# Designing a nanobody against a FlgD/Vpr Ig-like domain

The target was a FlgD/Vpr Ig-like domain-containing protein from a Gemmatimonadota bacterium, possibly a single domain of a longer chain.

Target sequence: MHANAPNPFNAETIISFDLPDAGEARLAVFNLAGQQVAQLIDRPLDAGHHTYRWNARTDDGRPLATGVYLYRLEALGMIRSGKRLLLR

The binder was a 118-residue nanobody, numbered here sequentially rather than by an antibody scheme.

Starting nanobody: QVQLQESGGGLVQAGGSLRLSCAASGYTDGIDVMGWYRQAPGKEREFVAAIDDDGRTVYADSVKGRFTISRDNAKNTVYLQMNSLKPEDTAVYYCAAVILKPRIAVYWGQGTQVTVSS

Modelled complex:
Amino acid sequence: MHANAPNPFNAETIISFDLPDAGEARLAVFNLAGQQVAQLIDRPLDAGHHTYRWNARTDDGRPLATGVYLYRLEALGMIRSGKRLLLR
Amino acid sequence: QVQLQESGGGLVQAGGSLRLSCAASGYTDGIDVMGWYRQAPGKEREFVAAIDDDGRTVYADSVKGRFTISRDNAKNTVYLQMNSLKPEDTAVYYCAAVILKPRIAVYWGQGTQVTVSS
Repeated sequence: MHANAPNPFNAETIISFDLPDAGEARLAVFNLAGQQVAQLIDRPLDAGHHTYRWNARTDDGRPLATGVYLYRLEALGMIRSGKRLLLR
Repeated sequence: QVQLQESGGGLVQAGGSLRLSCAASGYTDGIDVMGWYRQAPGKEREFVAAIDDDGRTVYADSVKGRFTISRDNAKNTVYLQMNSLKPEDTAVYYCAAVILKPRIAVYWGQGTQVTVSS
């Protein structure tokens, strides 16, 4: 509850993706200065559908400020990206 | 590949208004987000406001109710209407643009000075 109150932007904190094969996956969040603020996944994942709820916090547990954040998923030699407009 | 040019900065008295503009040129078709950050001397660059390609906006708490971000997609230009300016708003204002595809890229303008005198 503390990371994101329910609102349209909070509904957009769920990150979903499909992996056609098992493999290493890395999911990280960056600010617009290019600094990594969180690493959400860095481990092997099975093939299939994956859902991860991002709590809008840094790796040391601090809440992120209002702003624009970018996520980057690297898996199976591919890169996927998205954005989140975080309202506090 | 994207160039951002800010304009509209200047000197204004407290309580006054300014409108900043940021025009994007180059490979602009992929811009997903445009926004404004500011940096006062001796401080880190801080978020001000952003607008995405769907028109959704977010504002820093310090500017809510006083600043309005808007966009003209036909001109690839974003605007920041700044009302009720305070000396604390004095900073260099930087435009940013984010492209997500094919790879994430973030572009910054050169900045425009806003000075609010008391």

The site lay across target strands containing Gly67, Val68, Leu70 to Arg72, Ile79, Ser81 to Lys83, Leu85 and Leu86, bordered by loop residues including Asn7, Pro8, Leu32, Thr66 and Leu87. All structures and outcomes here were computed, and none was measured. Each design was compared with the baseline, the best design up to that point.

## Glutamine in place of Leu100

Glutamine in place of Leu100, in the binder's CDR3, left the modelled interface essentially unchanged. Leucine had rested against the target's Gly82 and Lys83, whereas glutamine only grazed its Arg84. Binder Ile104 picked up target Gly82, perhaps offsetting the lost packing. The starting design remained the baseline.

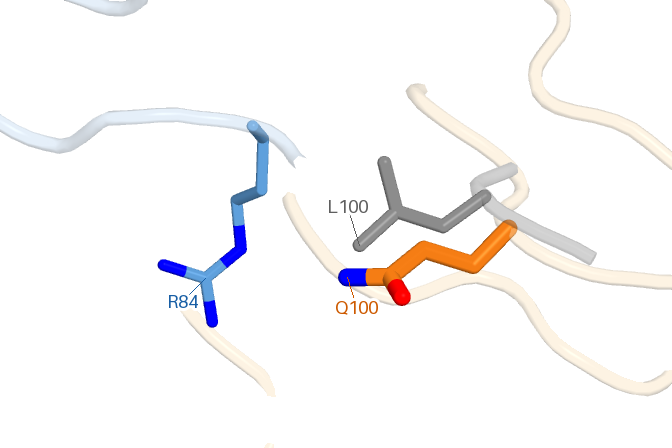
Glutamine in place of Leu100 near target Arg84, with the old binder overlaid on the new pose, the old side chain gray, the new one orange and target residues blue. Only one of the repeated predictions is pictured each time, with dashes for its possible hydrogen bonds; the discussion ignores those that don't recur across predictions.

## Aspartate in place of Arg103

Aspartate in place of Arg103, also in CDR3, was computed to be strongly favorable. Arginine had found no steady partner, but aspartate formed a salt bridge with the target's Arg72 and lay against its Ile79. Binder Leu100 also reached target Ser81. Reversing the charge probably suited this positive edge of the site, and the design became the baseline.

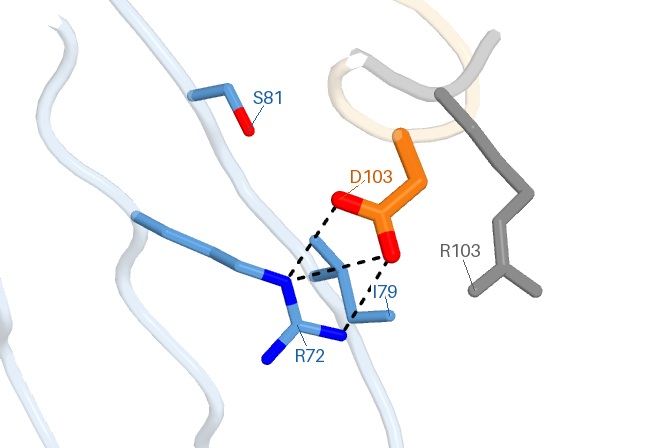
Aspartate in place of Arg103, with target Arg72, Ile79 and Ser81.

## Aspartate in place of Leu100, glutamine in place of Ile104

With aspartate in place of Leu100 and glutamine in place of Ile104, the modelled interface deteriorated. Asp100 traded packing along the target's Ser81 to Lys83 for a salt bridge with Lys83. Gln104 kept target Leu70 and hydrogen-bonded to the Gly82 backbone, but lost Arg72 and Ser81. The pose shifted, suggesting that the polar contacts could not replace the nonpolar fit. Neither substitution was kept.

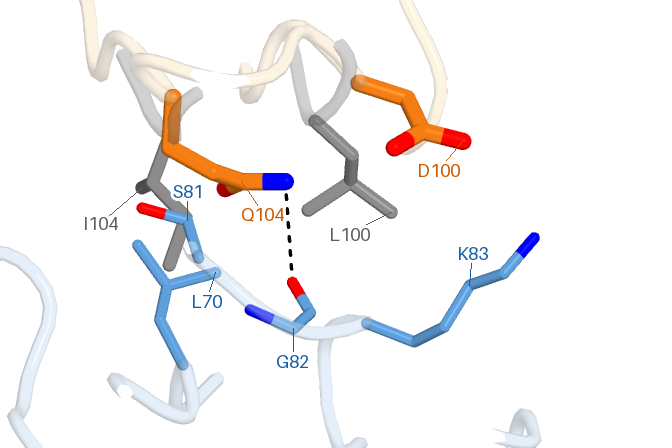
Asp100 and Gln104 with target Leu70, Ser81, Gly82 and Lys83, the old binder overlaid on the new pose.

## Alanine in place of Asp53, histidine in place of Tyr59, valine in place of Ile104

Alanine in place of Asp53, histidine in place of Tyr59 and valine in place of Ile104 were together computed to be very unfavorable. CDR2 lost the salt bridge from Asp53 to the target's Lys83, and the shorter Val104 reached only target Leu70. Position 59 stayed peripheral. The pose moved, and either loss could have contributed. The baseline stood.

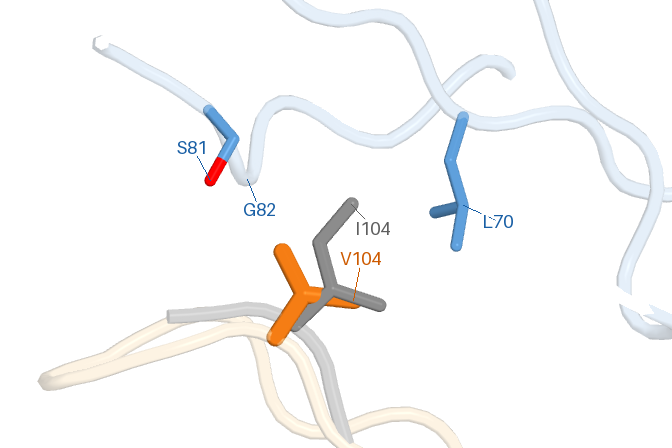
Valine in place of Ile104 with target Leu70, Ser81 and Gly82, the old binder overlaid on the new pose.

## Aspartate in place of Val33

The modelled interface deteriorated sharply with aspartate in place of Val33, in CDR1. Valine had nestled against the target's Val68 and Lys83, while the variant could not be placed reliably. Despite the nearby lysine, burying a charge beside Val68 was probably too costly. Valine stayed.

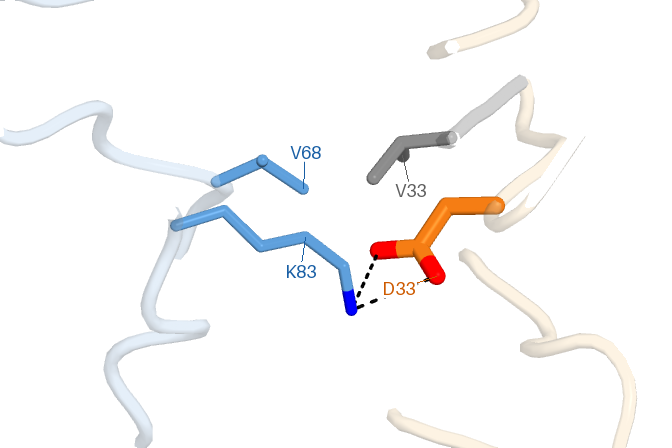
Aspartate in place of Val33, with target Val68 and Lys83.

## Valine in place of Arg56, asparagine in place of Val58, tyrosine in place of Asp103

Combining valine in place of Arg56, asparagine in place of Val58 and tyrosine in place of Asp103 was computed to be highly unfavorable. No dependable pose emerged. Arg56 had been marginal, but Val58 had covered the target's Leu85 and Leu87, and Asp103 had paired with its Arg72. Disturbing both regions plausibly explained the result, and the set was dropped.

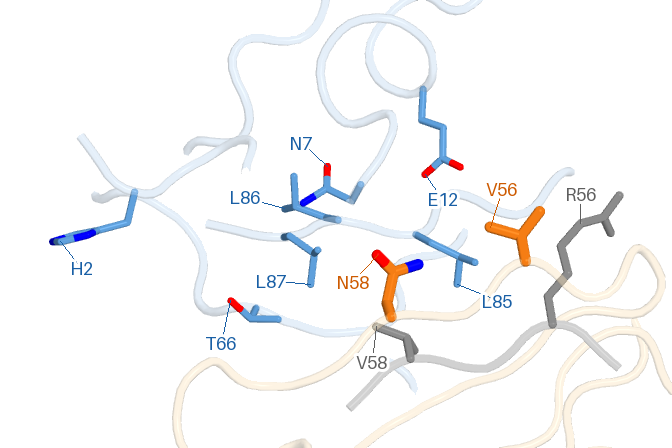
Val56 and Asn58, with target residues including Asn7, Thr66, Leu85 and Leu87.

## Alanine in place of Asp32, leucine in place of Val33, glutamine in place of Leu100

Alanine in place of Asp32, leucine in place of Val33 and glutamine in place of Leu100 made the modelled interface deteriorate. In a shifted pose, all three new side chains met the target's Arg84, Gln100 through hydrogen bonds. Target Lys83 lost its salt bridges to binder positions 32, 52 and 53, which the new contacts apparently did not repay. None was retained.

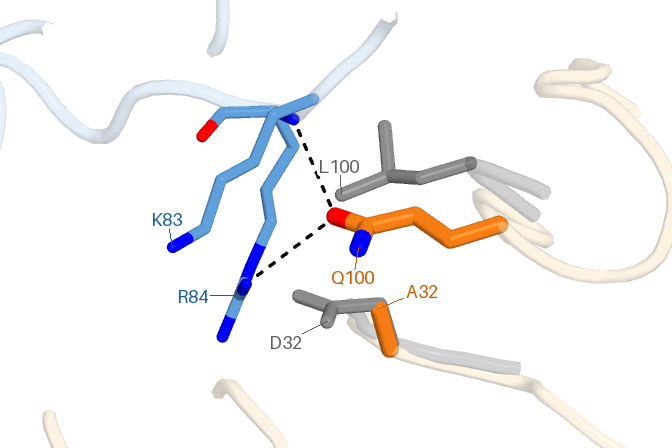
Ala32 and Gln100 with target Lys83 and Arg84, the old binder overlaid on the new pose.

## Alanine in place of Asp52, arginine in place of Tyr59, valine in place of Leu100

A design with alanine in place of Asp52, arginine in place of Tyr59 and valine in place of Leu100 was computed to be unfavorable. Ala52 could not form aspartate's salt bridge with the target's Lys83, and Val100 fell short of that lysine. Position 59 still only brushed target Thr66. A looser hold on Lys83 was the likely cost, and the baseline remained.

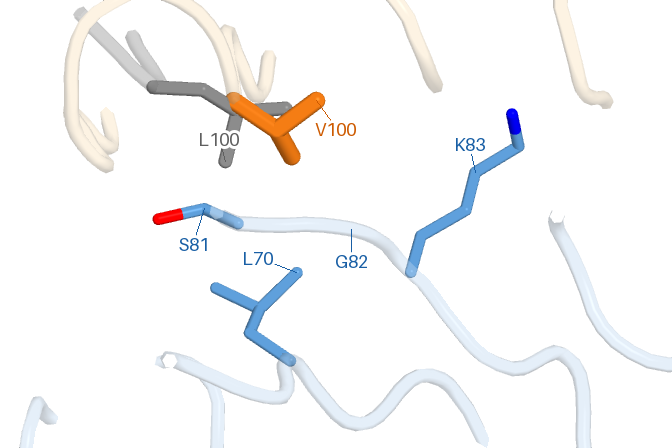
Valine in place of Leu100, with target Leu70, Ser81, Gly82 and Lys83.

## Serine in place of Asp103

When serine stood in place of Asp103, the modelled interface deteriorated. Short and neutral, serine held neither the target's Arg72 nor its Ile79. This lone substitution suggested that aspartate's earlier benefit came from its own contacts, beyond simply removing arginine. Aspartate was kept.

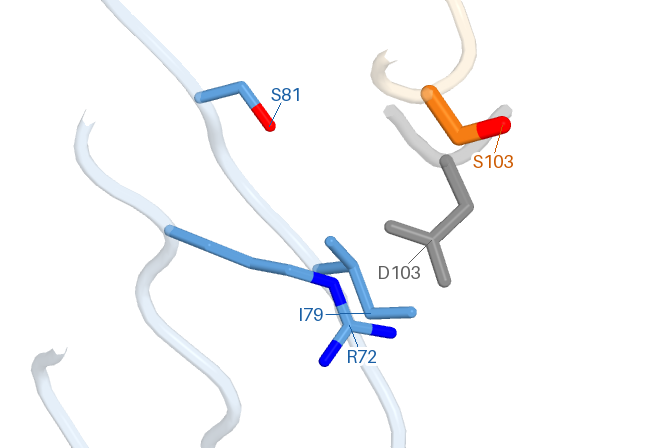
Serine in place of Asp103, with target Arg72, Ile79 and Ser81.

## Valine in place of Arg56, asparagine in place of Ile104

Valine in place of Arg56 with asparagine in place of Ile104 was computed to be unfavorable. Val56 gained packing against the target's Asn7, Pro8 and Leu85. Asn104 hydrogen-bonded to target Ser81 but lost Arg72, and binder Asp32 released target Lys83. A polar amide may have suited neighboring target Leu70 poorly, though the substitutions were not separated. Both were discarded.

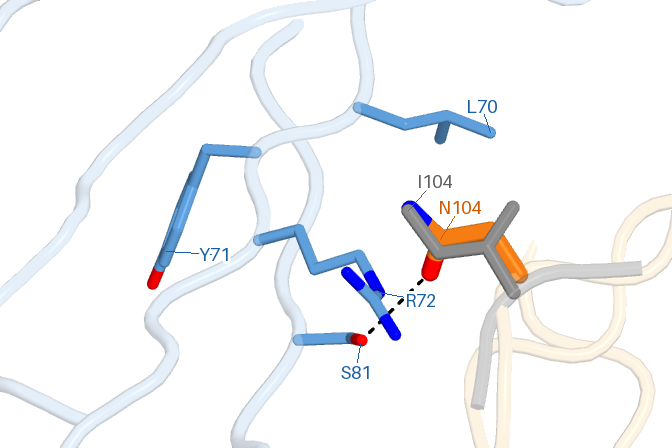
Asparagine in place of Ile104, with target Leu70, Tyr71, Arg72 and Ser81.

## Glutamate in place of Asp54, asparagine in place of Arg56

With glutamate in place of Asp54 and asparagine in place of Arg56, the modelled interface improved. The longer Glu54 just reached the target's Lys83, and Asn56 settled against its Pro8. Binder Asp52 gained a hydrogen bond to target Asn7 and contact with Leu85, although binder Asp32 lost its salt bridge. Less positive charge near Lys83 may have helped. The pair entered the baseline.

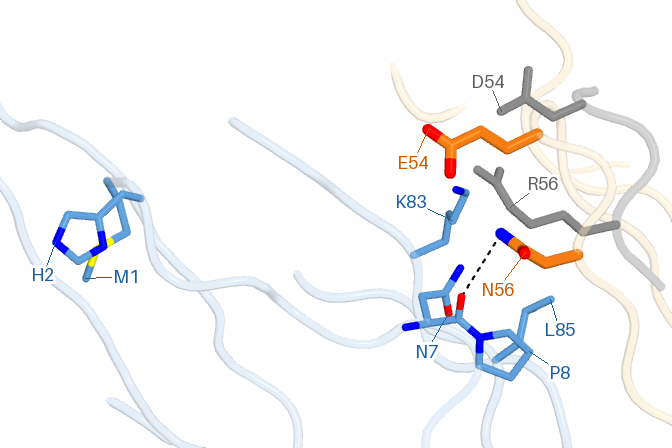
Glu54 and Asn56, with target residues including Asn7, Pro8, Lys83 and Leu85.

## Arginine in place of Asn56 and Asp103, glutamate in place of Ala105

Arginine in place of both Asn56 and Asp103, with glutamate in place of Ala105, was computed to be strongly unfavorable. Arg56 still touched the target's Pro8 but brought positive charge near its Lys83. Arg103 forfeited the bridge to target Arg72, and Glu105, like alanine, found no partner. Both arginines probably clashed with the site's charge, so the baseline held.

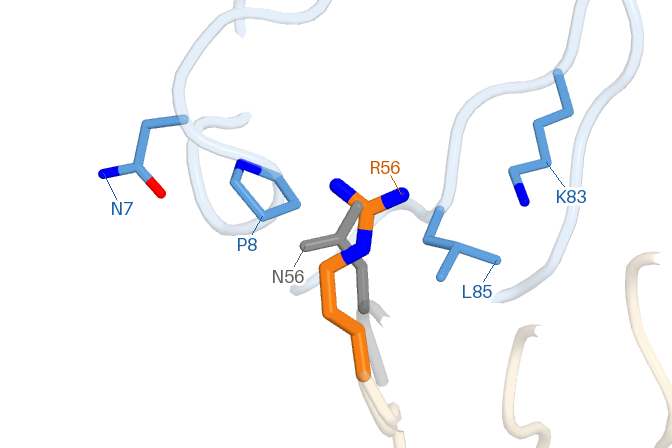
Arginine in place of Asn56, with target Asn7, Pro8, Lys83 and Leu85.

## Isoleucine in place of Val33, aspartate in place of Asn56, asparagine in place of Asp103

The modelled interface deteriorated greatly with isoleucine in place of Val33, aspartate in place of Asn56 and asparagine in place of Asp103. The pose shifted, with Ile33 leaving the target's Lys83 for Arg84 and Leu86. Positions 56 and 103 lost their contacts, and binder Asp52 let go of target Asn7 and Lys83. The broken salt bridges probably mattered, and nothing was carried forward.

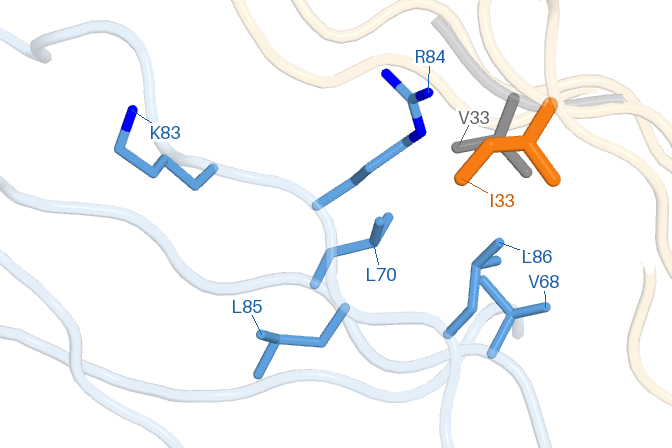
Isoleucine in place of Val33, with target residues including Val68, Lys83, Arg84 and Leu86.

## Tyrosine in place of Val33, isoleucine in place of Pro102

Tyrosine in place of Val33 and isoleucine in place of Pro102 were computed to be very unfavorable, leaving the binder's position uncertain. Pro102 had only skimmed the target's Ile79 but may have shaped CDR3. Tyrosine may have been too large for valine's space beside target Val68 and Lys83. Neither was adopted.

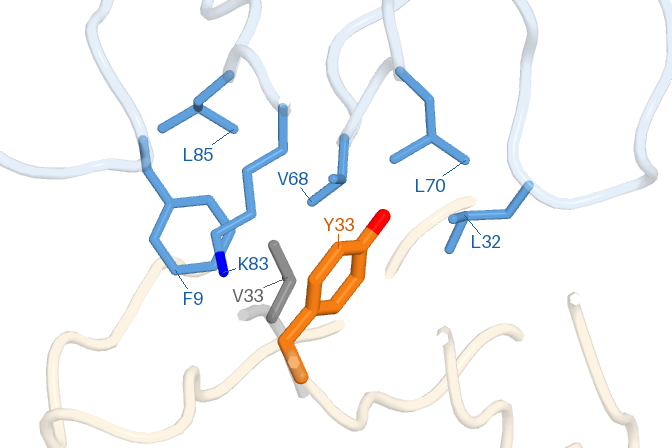
Tyrosine in place of Val33, with target residues including Val68, Leu70 and Lys83.

## Tyrosine in place of Val33, glutamate in place of Asp103

With tyrosine in place of Val33 and glutamate in place of Asp103, the modelled interface deteriorated severely. Again there was no trustworthy pose. Glutamate preserved the charge that had paired with the target's Arg72, making the bulky tyrosine the likelier cause, although neither was tested alone. The baseline was unchanged.

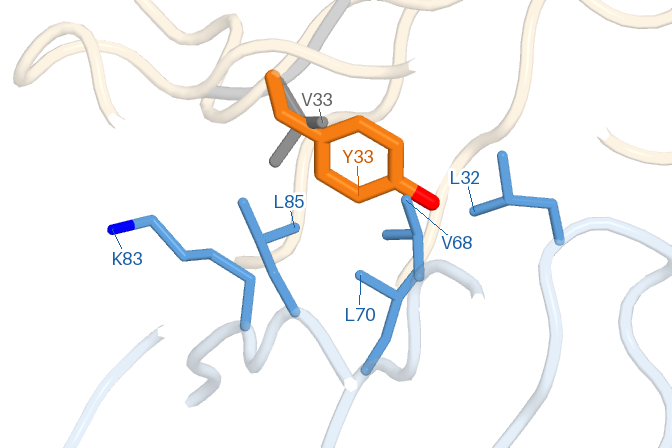
Tyrosine in place of Val33 with target residues including Val68, Leu70 and Lys83, the variant overlaid on the earlier pose.

## Serine in place of Asp52 and Thr57

Serine in place of both Asp52 and Thr57 was computed to be highly unfavorable, and no convincing complex formed. Asp52 had engaged the target's Asn7, Lys83 and Leu85, whereas Thr57 had only brushed its Pro8. Losing the well-connected aspartate was probably the greater cost. Both substitutions were set aside.

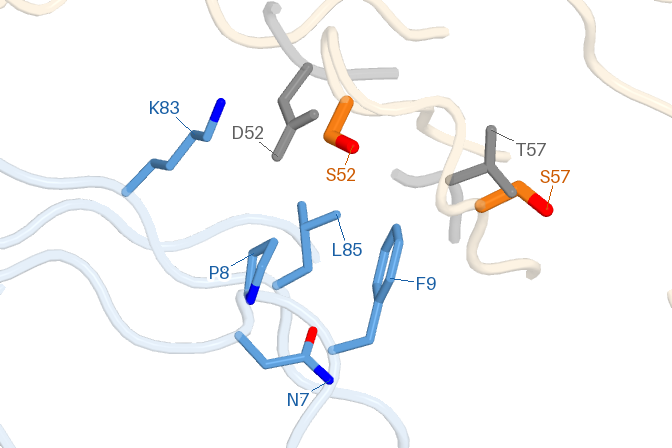
Ser52 and Ser57, with target Asn7, Pro8, Phe9, Lys83 and Leu85.

## Isoleucine in place of Thr57 and Val58, serine in place of Ala105

The modelled interface improved with isoleucine in place of both Thr57 and Val58 and serine in place of Ala105. Ile58 kept valine's contacts with the target's Pro8, Leu85 and Leu87 and added Gly67 and Leu86. Ile57 remained marginal, position 105 still had no partner, and binder Glu54 now bridged to target Lys83. Fuller nonpolar packing plausibly helped, though no substitution was isolated. All three were kept.

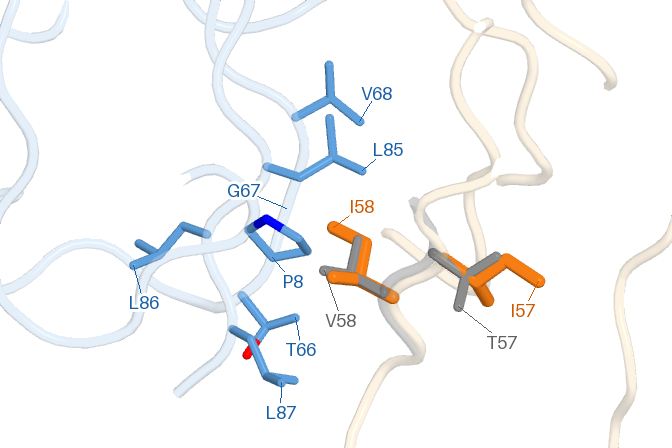
Ile57 and Ile58, with target residues including Pro8, Gly67, Leu85, Leu86 and Leu87.

## The final design

That last design was the best overall, with a confidently predicted interface computed to be far more favorable than the starting one. It carried Glu54, Asn56, Ile57, Ile58, Asp103 and Ser105.

Final nanobody: QVQLQESGGGLVQAGGSLRLSCAASGYTDGIDVMGWYRQAPGKEREFVAAIDDEGNIIYADSVKGRFTISRDNAKNTVYLQMNSLKPEDTAVYYCAAVILKPDISVYWGQGTQVTVSS

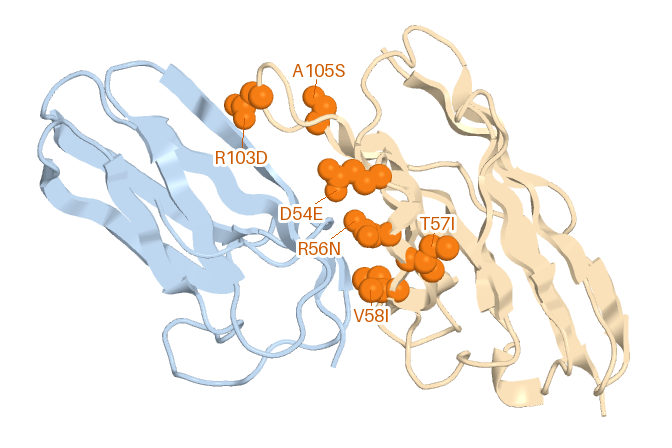
The final complex, with the target pale blue, the binder pale orange and side chains that differ from the start as orange spheres.

## What this target wants from a binder

The predictions favored acidic partners for two positive target residues. Binder Asp103 paired with Arg72, the best-supported single substitution, while binder Asp52, Asp53 and Glu54 gathered around Lys83.

They also favored well-fitted nonpolar side chains: a small valine at binder position 33 against target Val68, isoleucine at 58 against Leu85 to Leu87, and isoleucine at 104 against Leu70. Leucine at 100 lay along target Ser81 to Lys83, although glutamine was tolerated there in the starting design. The binder's Tyr37, Val98, Val106 and Trp108 surrounded target Leu32, and its Phe47 covered Thr66 and Gly67, but these were never varied.

The predictions argued against aspartate at binder position 33 and against arginine or serine at 103. More tentatively, since these came in combinations, they disfavored extra bulk at 33, arginine at 56, smaller or polar residues at 104, and loss of the acids at 52 and 53.